Target, a Uma2 family endonuclease from Cyanophyceae: MSGGSEEHNCIVGNIYASLLAHLRGSECQIFSADMKVKISLAENDSDFFYYPDVMVTCDPQDTEKYYKSYPCLIVEVLSLSTKDIDKQEKLLNYQSLESLQEYVLVSKTGMKVAIYRRLEVGCWSGEILGKEDCLKLNSVGLTLTMTDIYDEVLIG

Starting design, a 94-residue minibinder: RPPRLPGIEEILNEELFEELLEMIEEHPDYIPALIIFMDENVDEVDISEEDREDLFELLDEMFETARRGGENMVEELIELLEEFKEKHRHLFRR

Predicted starting complex, target first:
């Protein structure tokens, strides 16, 4: 039996489906898991590529077929295999994307969600949400309940 | 340098525990991510069931403290962690 992926898959699917329905007909594109984001760090001419669990880009310049560069929203559902160093590196690299307005971390072991919002260039605020809260995604104008996120997921 | 975001079993090490306290004071903006990361691995920590229940209680208190926020959040989180360590010194290694 595949270890640990059922909850992750269901949570990603719930969030993706809600965003897809909301964004249909808009200028925004939504992707899950299979579209990479390219992060270019100017100071060392390095490119980083990650596959976010959910990514939204509303920028008409995001025309590449095999990667996106200007997401406004990224959602990551936590995995047991994620190392501490990888988590720290991702957080920093994602926060370097000037287009990114919101970065969301979703627990798969409890109804707990962290959201980081860009306040202005280089400034981020963080908030942690529980079962009585809603996830307000200002970047795309959608509010998700914990039931929307965790529907049919067996958690404590 | 980005802060270290330890997993729950790593805070049961004296040196990493002190690094956690320093991170909370110096980088309070990372506290939401820290709470989420610590919560993911409690069931896999090799400790007694009684101590695991106390660890769940600590994490629940930290979660609610961070969710409330406010001017005293950092001090309250540090107090919770220090009280846990004081009561559970047998769990901590160098």
């Amino acid at each position: 039996m595949s270890g640990g992926s059922e909850e992750h898959n269901c949570i990603v699917g719930n969030i993706y489906a809600s965003l897809l329905a909301h964004l249909r007909g808009s200028e925004c594109q939504i992707f899950s898991a299979d579209m990479k984001v390219k992060i270019s760090l100017a100071e060392n001419d390095s490119d980083f590529f990650y596959y976010p669990d959910v990514m939204v880009t509303c920028d008409p310049q995001d025309t590449e077929k095999y990667y996106k560069s200007y997401p406004c929203l990224i959602v990551e559902v936590l995995s047991l295999s994620t190392k501490d160093i990888d988590k720290q590196e991702k957080l920093l690299n994602y926060q370097s994307l000037e287009s990114l307005q919101e970065y969301v971390l979703v627990s798969k072991t409890g109804m707990k969600v962290a959201i980081y919002r860009r306040l202005e260039v280089g400034c981020w605020s963080g908030e942690i949400l529980g079962k009585e809260d809603c996830l307000k995604l200002n970047s795309v104008g959608l509010t998700l309940t914990m039931t929307d996120i965790y529907d049919e997921v067996l958690i404590g | 340098r980005p802060p270290r975001l330890p997993g729950i079993e790593e805070i049961l090490n004296e040196e990493l525990f002190e690094e956690l306290l320093e991170m909370i004071e110096e980088h309070p903006d990372y506290i939401p991510a820290l709470i989420i990361f610590m919560d993911e691995n409690v069931d896999e920590v090799d400790i007694s069931e009684e101590d695991r229940e106390d660890l769940f209680e600590l994490l629940d208190e930290m979660f609610e403290t961070a969710r409330r926020g406010g001017e005293n959040m950092v001090e309250e989180l540090i107090e919770l962690l220090e009280e846990f360590k004081e009561k559970h010194r047998h769990l901590f290694r160098r």

The site is a largely hydrophobic patch formed by the target's strands (Leu105, Ala114, Tyr116, Ile128), an adjacent helix (Lys87, Gln88, Leu91) and loops carrying Leu78, Ser107, Thr109 and Lys112. The binder's second helix lies across it, flanked by the N-terminal loop and the third helix. All structures and outcomes here come from computation, and none has been measured.

## Variant 1: positions 5, 6, 39 and 44

L5R/P6R/D39N/E44Q leaves predicted binding about the same. In the binder's second helix, Asp39 forms a salt bridge with the target's Lys112 and a hydrogen bond with Thr109. Asn39 hydrogen-bonds to both without the charge. In the binder's loop, residue 5 shifts from the target's Gln88 to Ile85, while positions 6 and 44 make little contact. The starting sequence remains the working design.

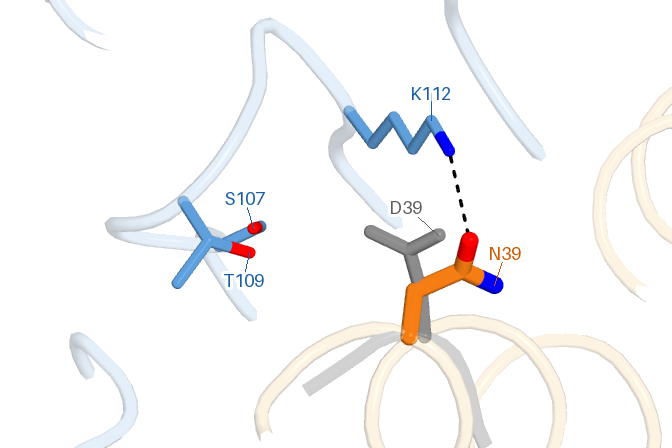
D39N beside the target's Ser107, Thr109 and Lys112, with the old side chain gray, the new one orange and target residues blue. These views use one predicted model apiece and draw its polar contacts as dashes; the discussion ignores those that don't recur across predictions.

## Variant 2: positions 10, 29, 41 and 63

With E10R/D29P/N41I/F63K, predicted affinity is lower. The binder's Arg10 turns a like-charge encounter with the target's Asp84 into a salt bridge, and Pro29 keeps the backbone hydrogen bond to the target's Tyr116. In the third helix, however, Lys63 loses Phe63's contacts with the target's Leu129 and Gly130 and brings a positive charge near Lys112. That may be the cost, though it is not tested alone. The set is dropped.

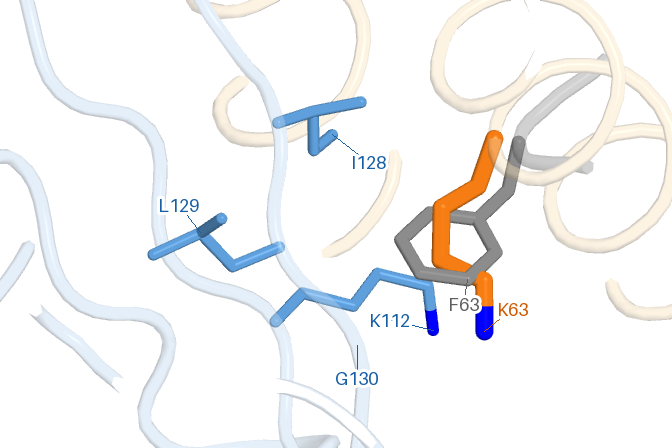
F63K with the target's Lys112, Ile128, Leu129 and Gly130.

## Variant 3: position 30

Y30I makes no appreciable difference to predicted binding. Tyr30, early in the binder's second helix, rests against the target's Leu91 and bonds to Tyr116 through the backbone. Isoleucine gives up both interactions, while the binder's Glu40 gains a salt bridge to the target's Lys108. The ring seems dispensable in this background, but nothing is gained by replacing it, and Tyr30 stays.

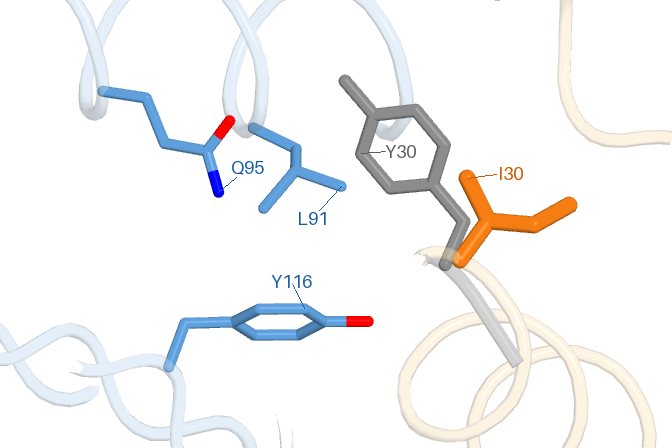
Y30I near the target's Leu91, Gln95 and Tyr116.

## Variant 4: position 30

Predicted affinity holds steady with Y30F. Phenylalanine preserves the contact with the target's Leu91, although the backbone bond to Tyr116 is lost. The tyrosine hydroxyl appears to add little here, and the working design is unchanged.

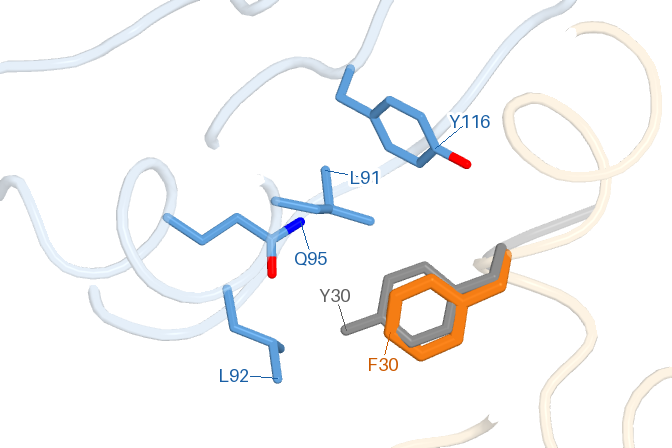
Y30F among the target's Leu91, Leu92, Gln95 and Tyr116.

## Variant 5: position 36

I36V has essentially no effect on predicted binding. The binder's residue 36 sits at the center of the patch. Valine, one carbon smaller, still meets the target's Leu78, Ser107 and Lys112, and trades Val113 and Ile128 for Ala114. Either branched side chain seems to fit, and Ile36 is retained.

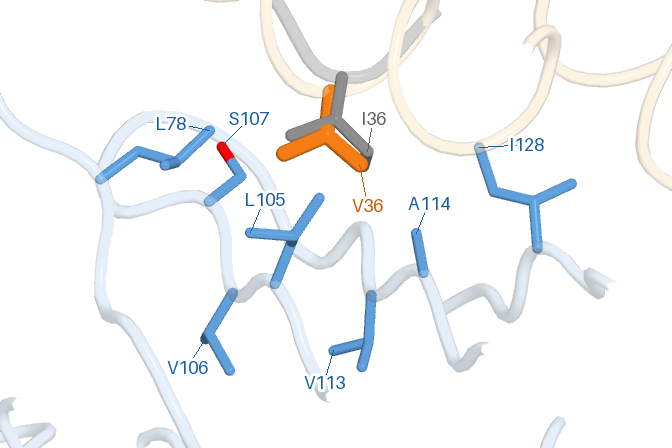
I36V with the target's Leu78, Leu105, Ser107, Val113, Ala114 and Ile128.

## Variant 6: position 41

After N41W, predicted affinity is much as before. The binder's Asn41 only grazes the target's Leu80, and tryptophan finds no lasting partner. A large hydrophobic group presumably needs a surface to cover before it can help. It is not adopted.

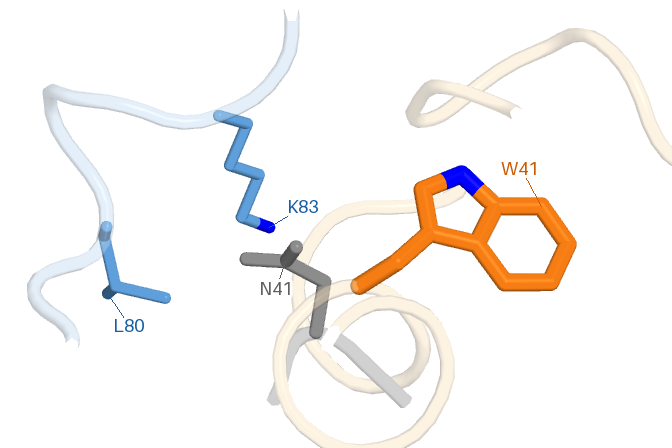
N41W near the target's Leu80 and Lys83.

## Variant 7: position 39

D39L makes predicted binding stronger. The binder gives up Asp39's salt bridge to the target's Lys112 and hydrogen bond to Thr109, and leucine lies against Lys112 instead. Lysine has a long hydrocarbon stem, and covering it may be worth more than pairing with its charge, since an aspartate must shed water to do so. The polar Asn39, tried in a group, brought no such gain.

Elsewhere, the binder's Tyr30 reaches the target's Leu92, Ile36 exchanges Ile128 for Leu105, and Glu10 no longer sits close to Asp84. This variant becomes the working design.

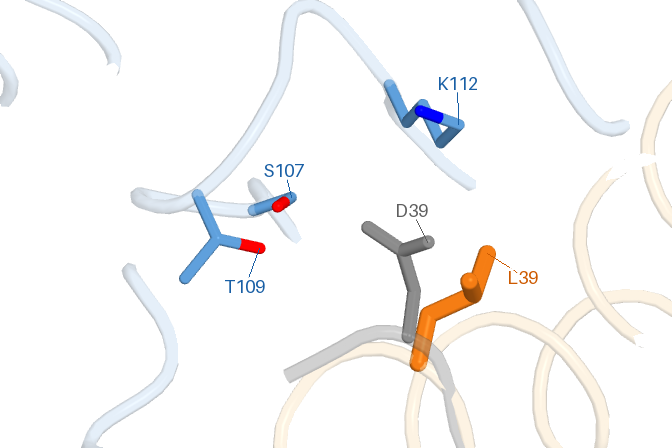
D39L beside the target's Ser107, Thr109 and Lys112.

## Variant 8: position 29

With D29N, predicted affinity stays level. The binder's Asn29 keeps the backbone bond to the target's Tyr116 and adds a hydrogen bond to the backbone of Trp124. The new bond may merely replace one to water. Asp29 stays.

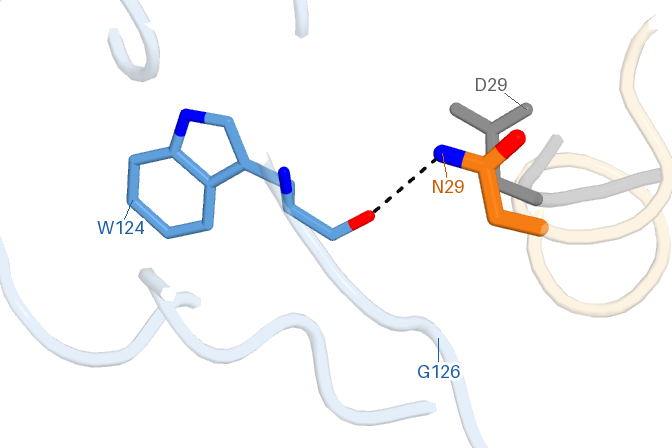
D29N next to the target's Trp124 and Gly126.

## Variant 9: positions 6, 36, 37 and 41

Predicted affinity is higher with P6F/I36V/F37I/N41G. The binder's Val36 retains the target's Leu78, Ser107 and Ala114, exchanging Leu105 and Val113 for Lys112. Ile37 keeps only Lys87, whereas Phe37 also reached Leu78 and Leu105. Gly41 loses the hydrogen bond that Asn41 makes to the target's Asp84 in the working design, and position 6 stays off the interface.

Smaller side chains may let the helix settle differently, as the binder's Leu5, Tyr30 and Pro32 gain contacts with the target's Leu91, Gln95 and Ile128, respectively. No single substitution can be credited, and I36V alone was neutral earlier. All four join Leu39 in the working design.

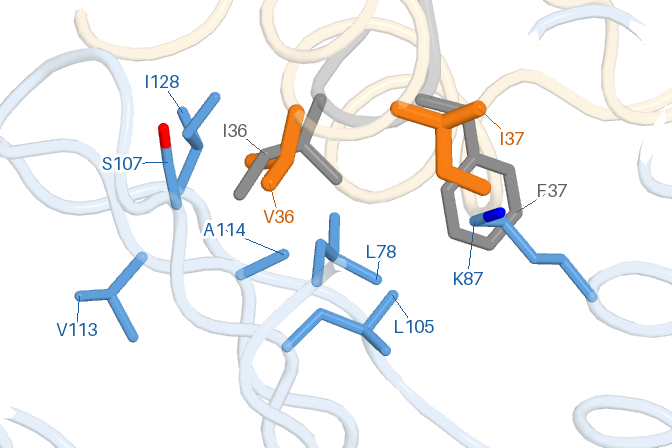
I36V and F37I with the target's Leu78, Lys87, Leu105, Ser107 and Ala114.

## Variant 10: positions 30, 32, 39 and 63

Y30E/P32L/L39D/F63R makes predicted binding far weaker. The variant cannot be placed reliably on the target, so only the old contacts offer clues. The binder's Tyr30 meets the target's Leu91 and Gln95, Pro32 lies along Gly126 to Ile128, and Leu39 and Phe63 both touch Lys112. Three of these positions become charged, and L39D undoes an earlier gain. Losing so much nonpolar surface is a plausible cause, and the set is discarded.

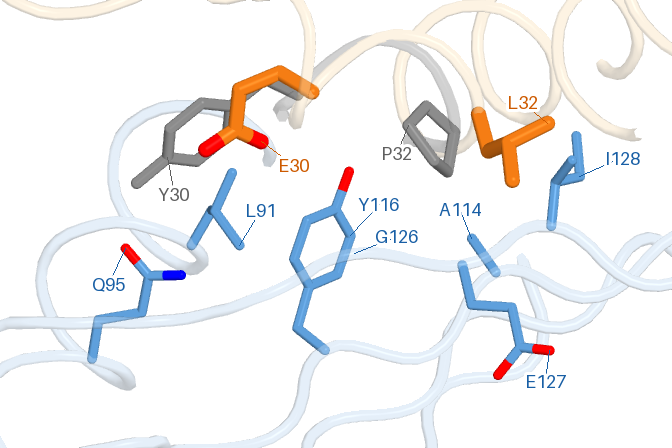
Y30E and P32L overlaid on the working design's pose, with the target's Leu91, Gln95, Tyr116 and Gly126 to Ile128.

## Variant 11: positions 4, 37, 40 and 44

For R4Q/I37F/E40I/E44P, predicted affinity is much lower, with no dependable model of the complex. The binder's Glu40 had hydrogen-bonded to the target's Ser107, Thr109 and loop backbone and paired with Lys108, none of which an isoleucine side chain can do. Pro44 may also distort the binder's helix beside the target's Leu80. Phe37 was tolerated in earlier designs, but the effects cannot be separated. None is kept.

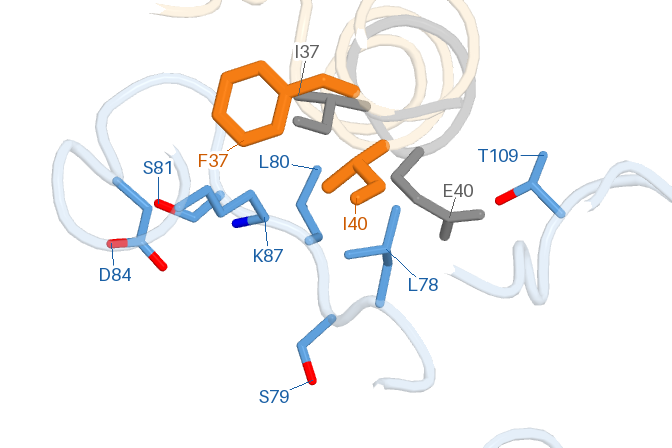
E40I and I37F overlaid on the working design's pose, with the target's Leu78, Leu80, Lys87 and Thr109.

## Variant 12: position 30

Y30F, now in the updated working design, leaves predicted binding effectively unchanged. The binder's Phe30 loses the contact and hydrogen bond with the target's Gln95, but keeps Leu91 and the backbone bond to Tyr116, and adds Leu92. The hydroxyl again seems optional, even when it has a partner. Tyr30 remains.

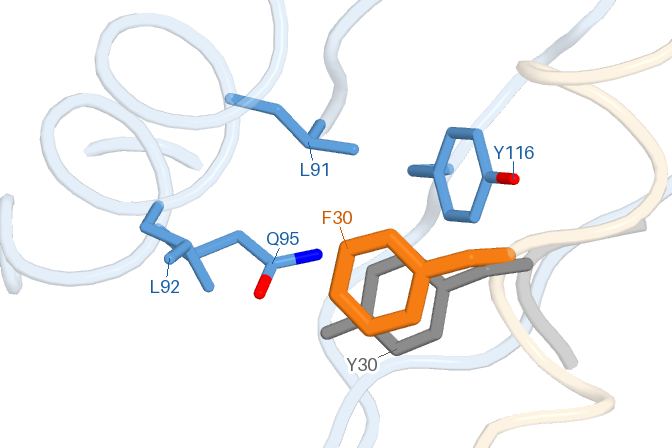
Y30F with the target's Leu91, Leu92, Gln95 and Tyr116.

## Variant 13: positions 10, 40, 43 and 63

Predicted binding is much weaker with E10D/E40D/D43A/F63L. The binder's Asp40 keeps glutamate's charge but is shorter, and loses the hydrogen bonds to the target's Thr109 and the salt bridge to Lys108. Leu63 misses the target's Leu129 and Gly130, Asp10 lies near the like-charged Asp84, and Ala43 loses only a glancing contact. Reduced reach at 40 and 63 is a likely contributor, though neither is isolated. The working design stands.

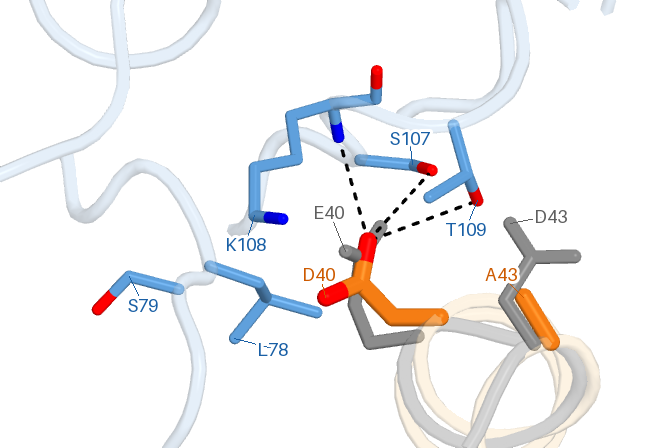
E40D and D43A beside the target's Leu78, Ser107, Lys108 and Thr109.

## Variant 14: positions 29, 32, 33 and 60

D29Q/P32R/A33G/D60N lowers predicted affinity sharply. The binder's Gln29 loses the backbone bond to the target's Tyr116 and touches Ser125 instead. Gly33 keeps its backbone bond but lacks the methyl group that lay against Tyr116, and Asn60 gives up the salt bridge to the target's Lys112.

Arg32 gains a hydrogen bond to the target's Gly126 backbone, yet the binder's Val36 loses Leu78 and Ser107, suggesting that the helix sits less snugly. The set is not carried forward.

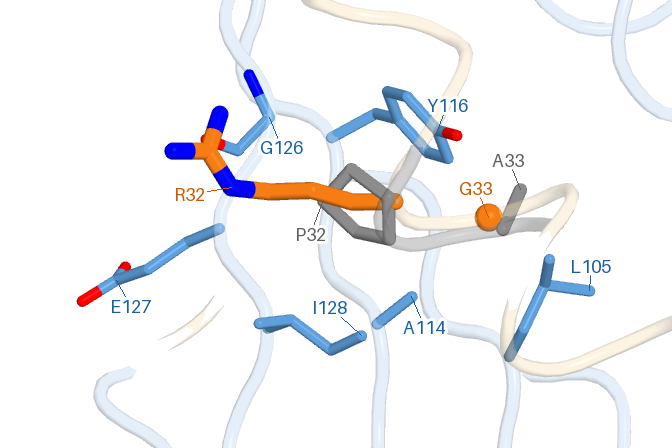
P32R and A33G with the target's Ala114, Tyr116, Gly126, Glu127 and Ile128.

## Variant 15: position 9

E9D leaves predicted affinity where it was. Neither side chain at this position in the binder's loop makes sustained contact with the target, and the charge is conserved, so little change is to be expected. Glu9 stays.

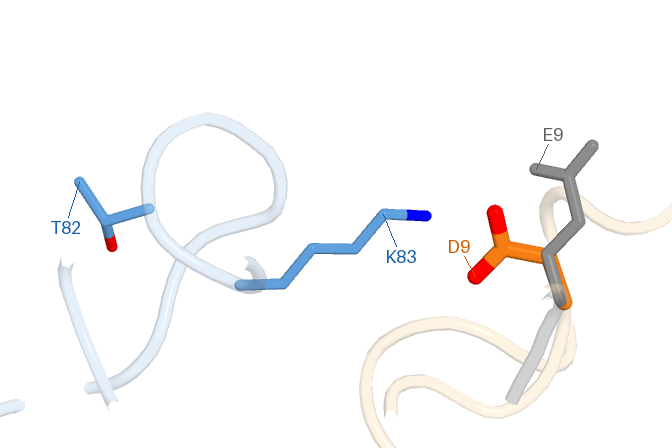
E9D near the target's Thr82 and Lys83.

## Variant 16: position 44

Predicted binding is similar with E44D. Both side chains lean on the target's Leu80 from the far end of the binder's second helix, where length seems to matter little. Glu44 is retained.

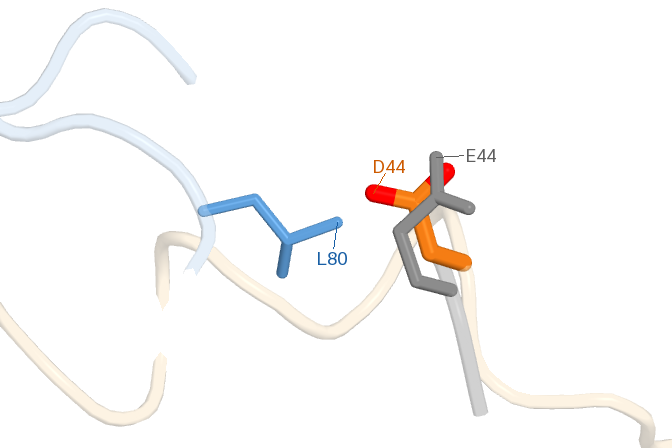
E44D beside the target's Leu80.

## Variant 17: positions 9, 29, 63 and 67

E9Q/D29L/F63R/R67Y gives far lower predicted affinity, and the binder's placement becomes uncertain. The substitutions remove the binder's Phe63 ring from the target's Ile128 to Gly130 and the Arg67 that paired with Asp133. They also change residue 29, whose backbone bonded to the target's Tyr116. Losing both third-helix contacts may explain the drop, but there are no new contacts to confirm it. The set is dropped.

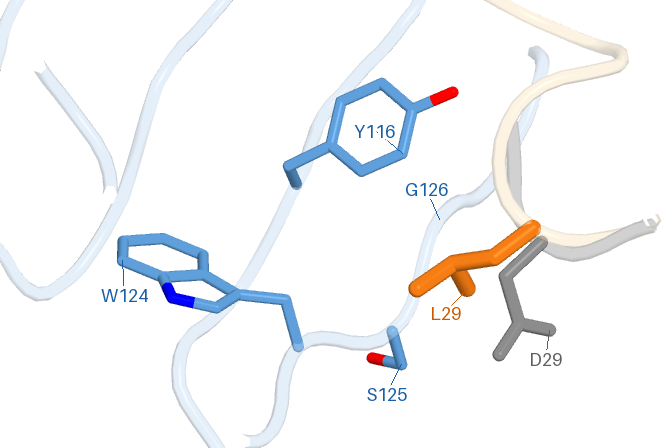
D29L overlaid on the working design's pose, with the target's Tyr116, Trp124, Ser125 and Gly126.

## The resulting design

The best design overall is variant 9, carrying P6F/I36V/F37I/D39L/N41G. Its interface is modelled with confidence, and its predicted binding is far stronger than that of the starting design.

Final sequence: RPPRLFGIEEILNEELFEELLEMIEEHPDYIPALIVIMLEGVDEVDISEEDREDLFELLDEMFETARRGGENMVEELIELLEEFKEKHRHLFRR

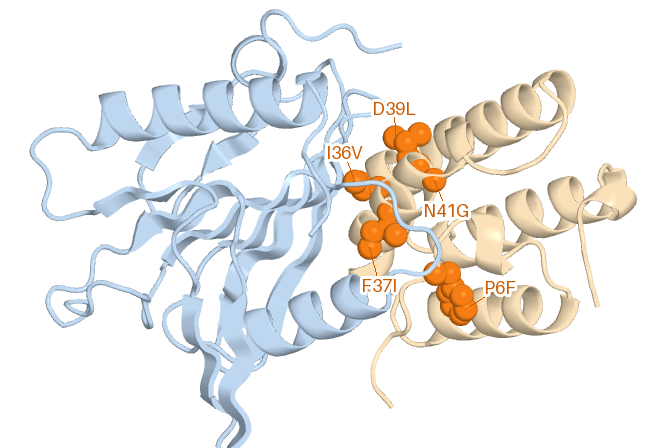
The final complex, with the target pale blue, the binder pale orange and side chains that differ from the start shown as orange spheres.

## What the target wants

The predictions favor a helix presenting compact nonpolar side chains to the patch. The binder's Pro32, Ala33 and Ile35 cover the target's strands around Tyr116 and Ile128, valine or isoleucine at 36 fills the center, and Ile37 meets Lys87. The clearest single preference is leucine over aspartate at 39, against the target's Lys112. Tyrosine and phenylalanine serve equally at 30, beside the target's Leu91.

Around this core, the predictions favor keeping the binder's backbone bonds from 29 and 33 to Tyr116, a full-length glutamate at 40 for the target's Ser107 to Thr109 loop, and Phe63 over Ile128 to Gly130. The binder's Asp60 and Arg67 supply salt bridges to the target's Lys112 and Asp133. Every variant replacing Pro32, Ala33, Glu40, Asp60, Phe63 or Arg67 has weaker predicted binding, though always with other substitutions present.

The changes to avoid, on that grouped evidence, are charges at binder positions 30, 32 and 63, a shorter or nonpolar residue at 40, glycine at 33 and proline at 44. Extra bulk at 41, an added hydrogen bond at 29 and conservative swaps at 9 and 44 bring no predicted gain.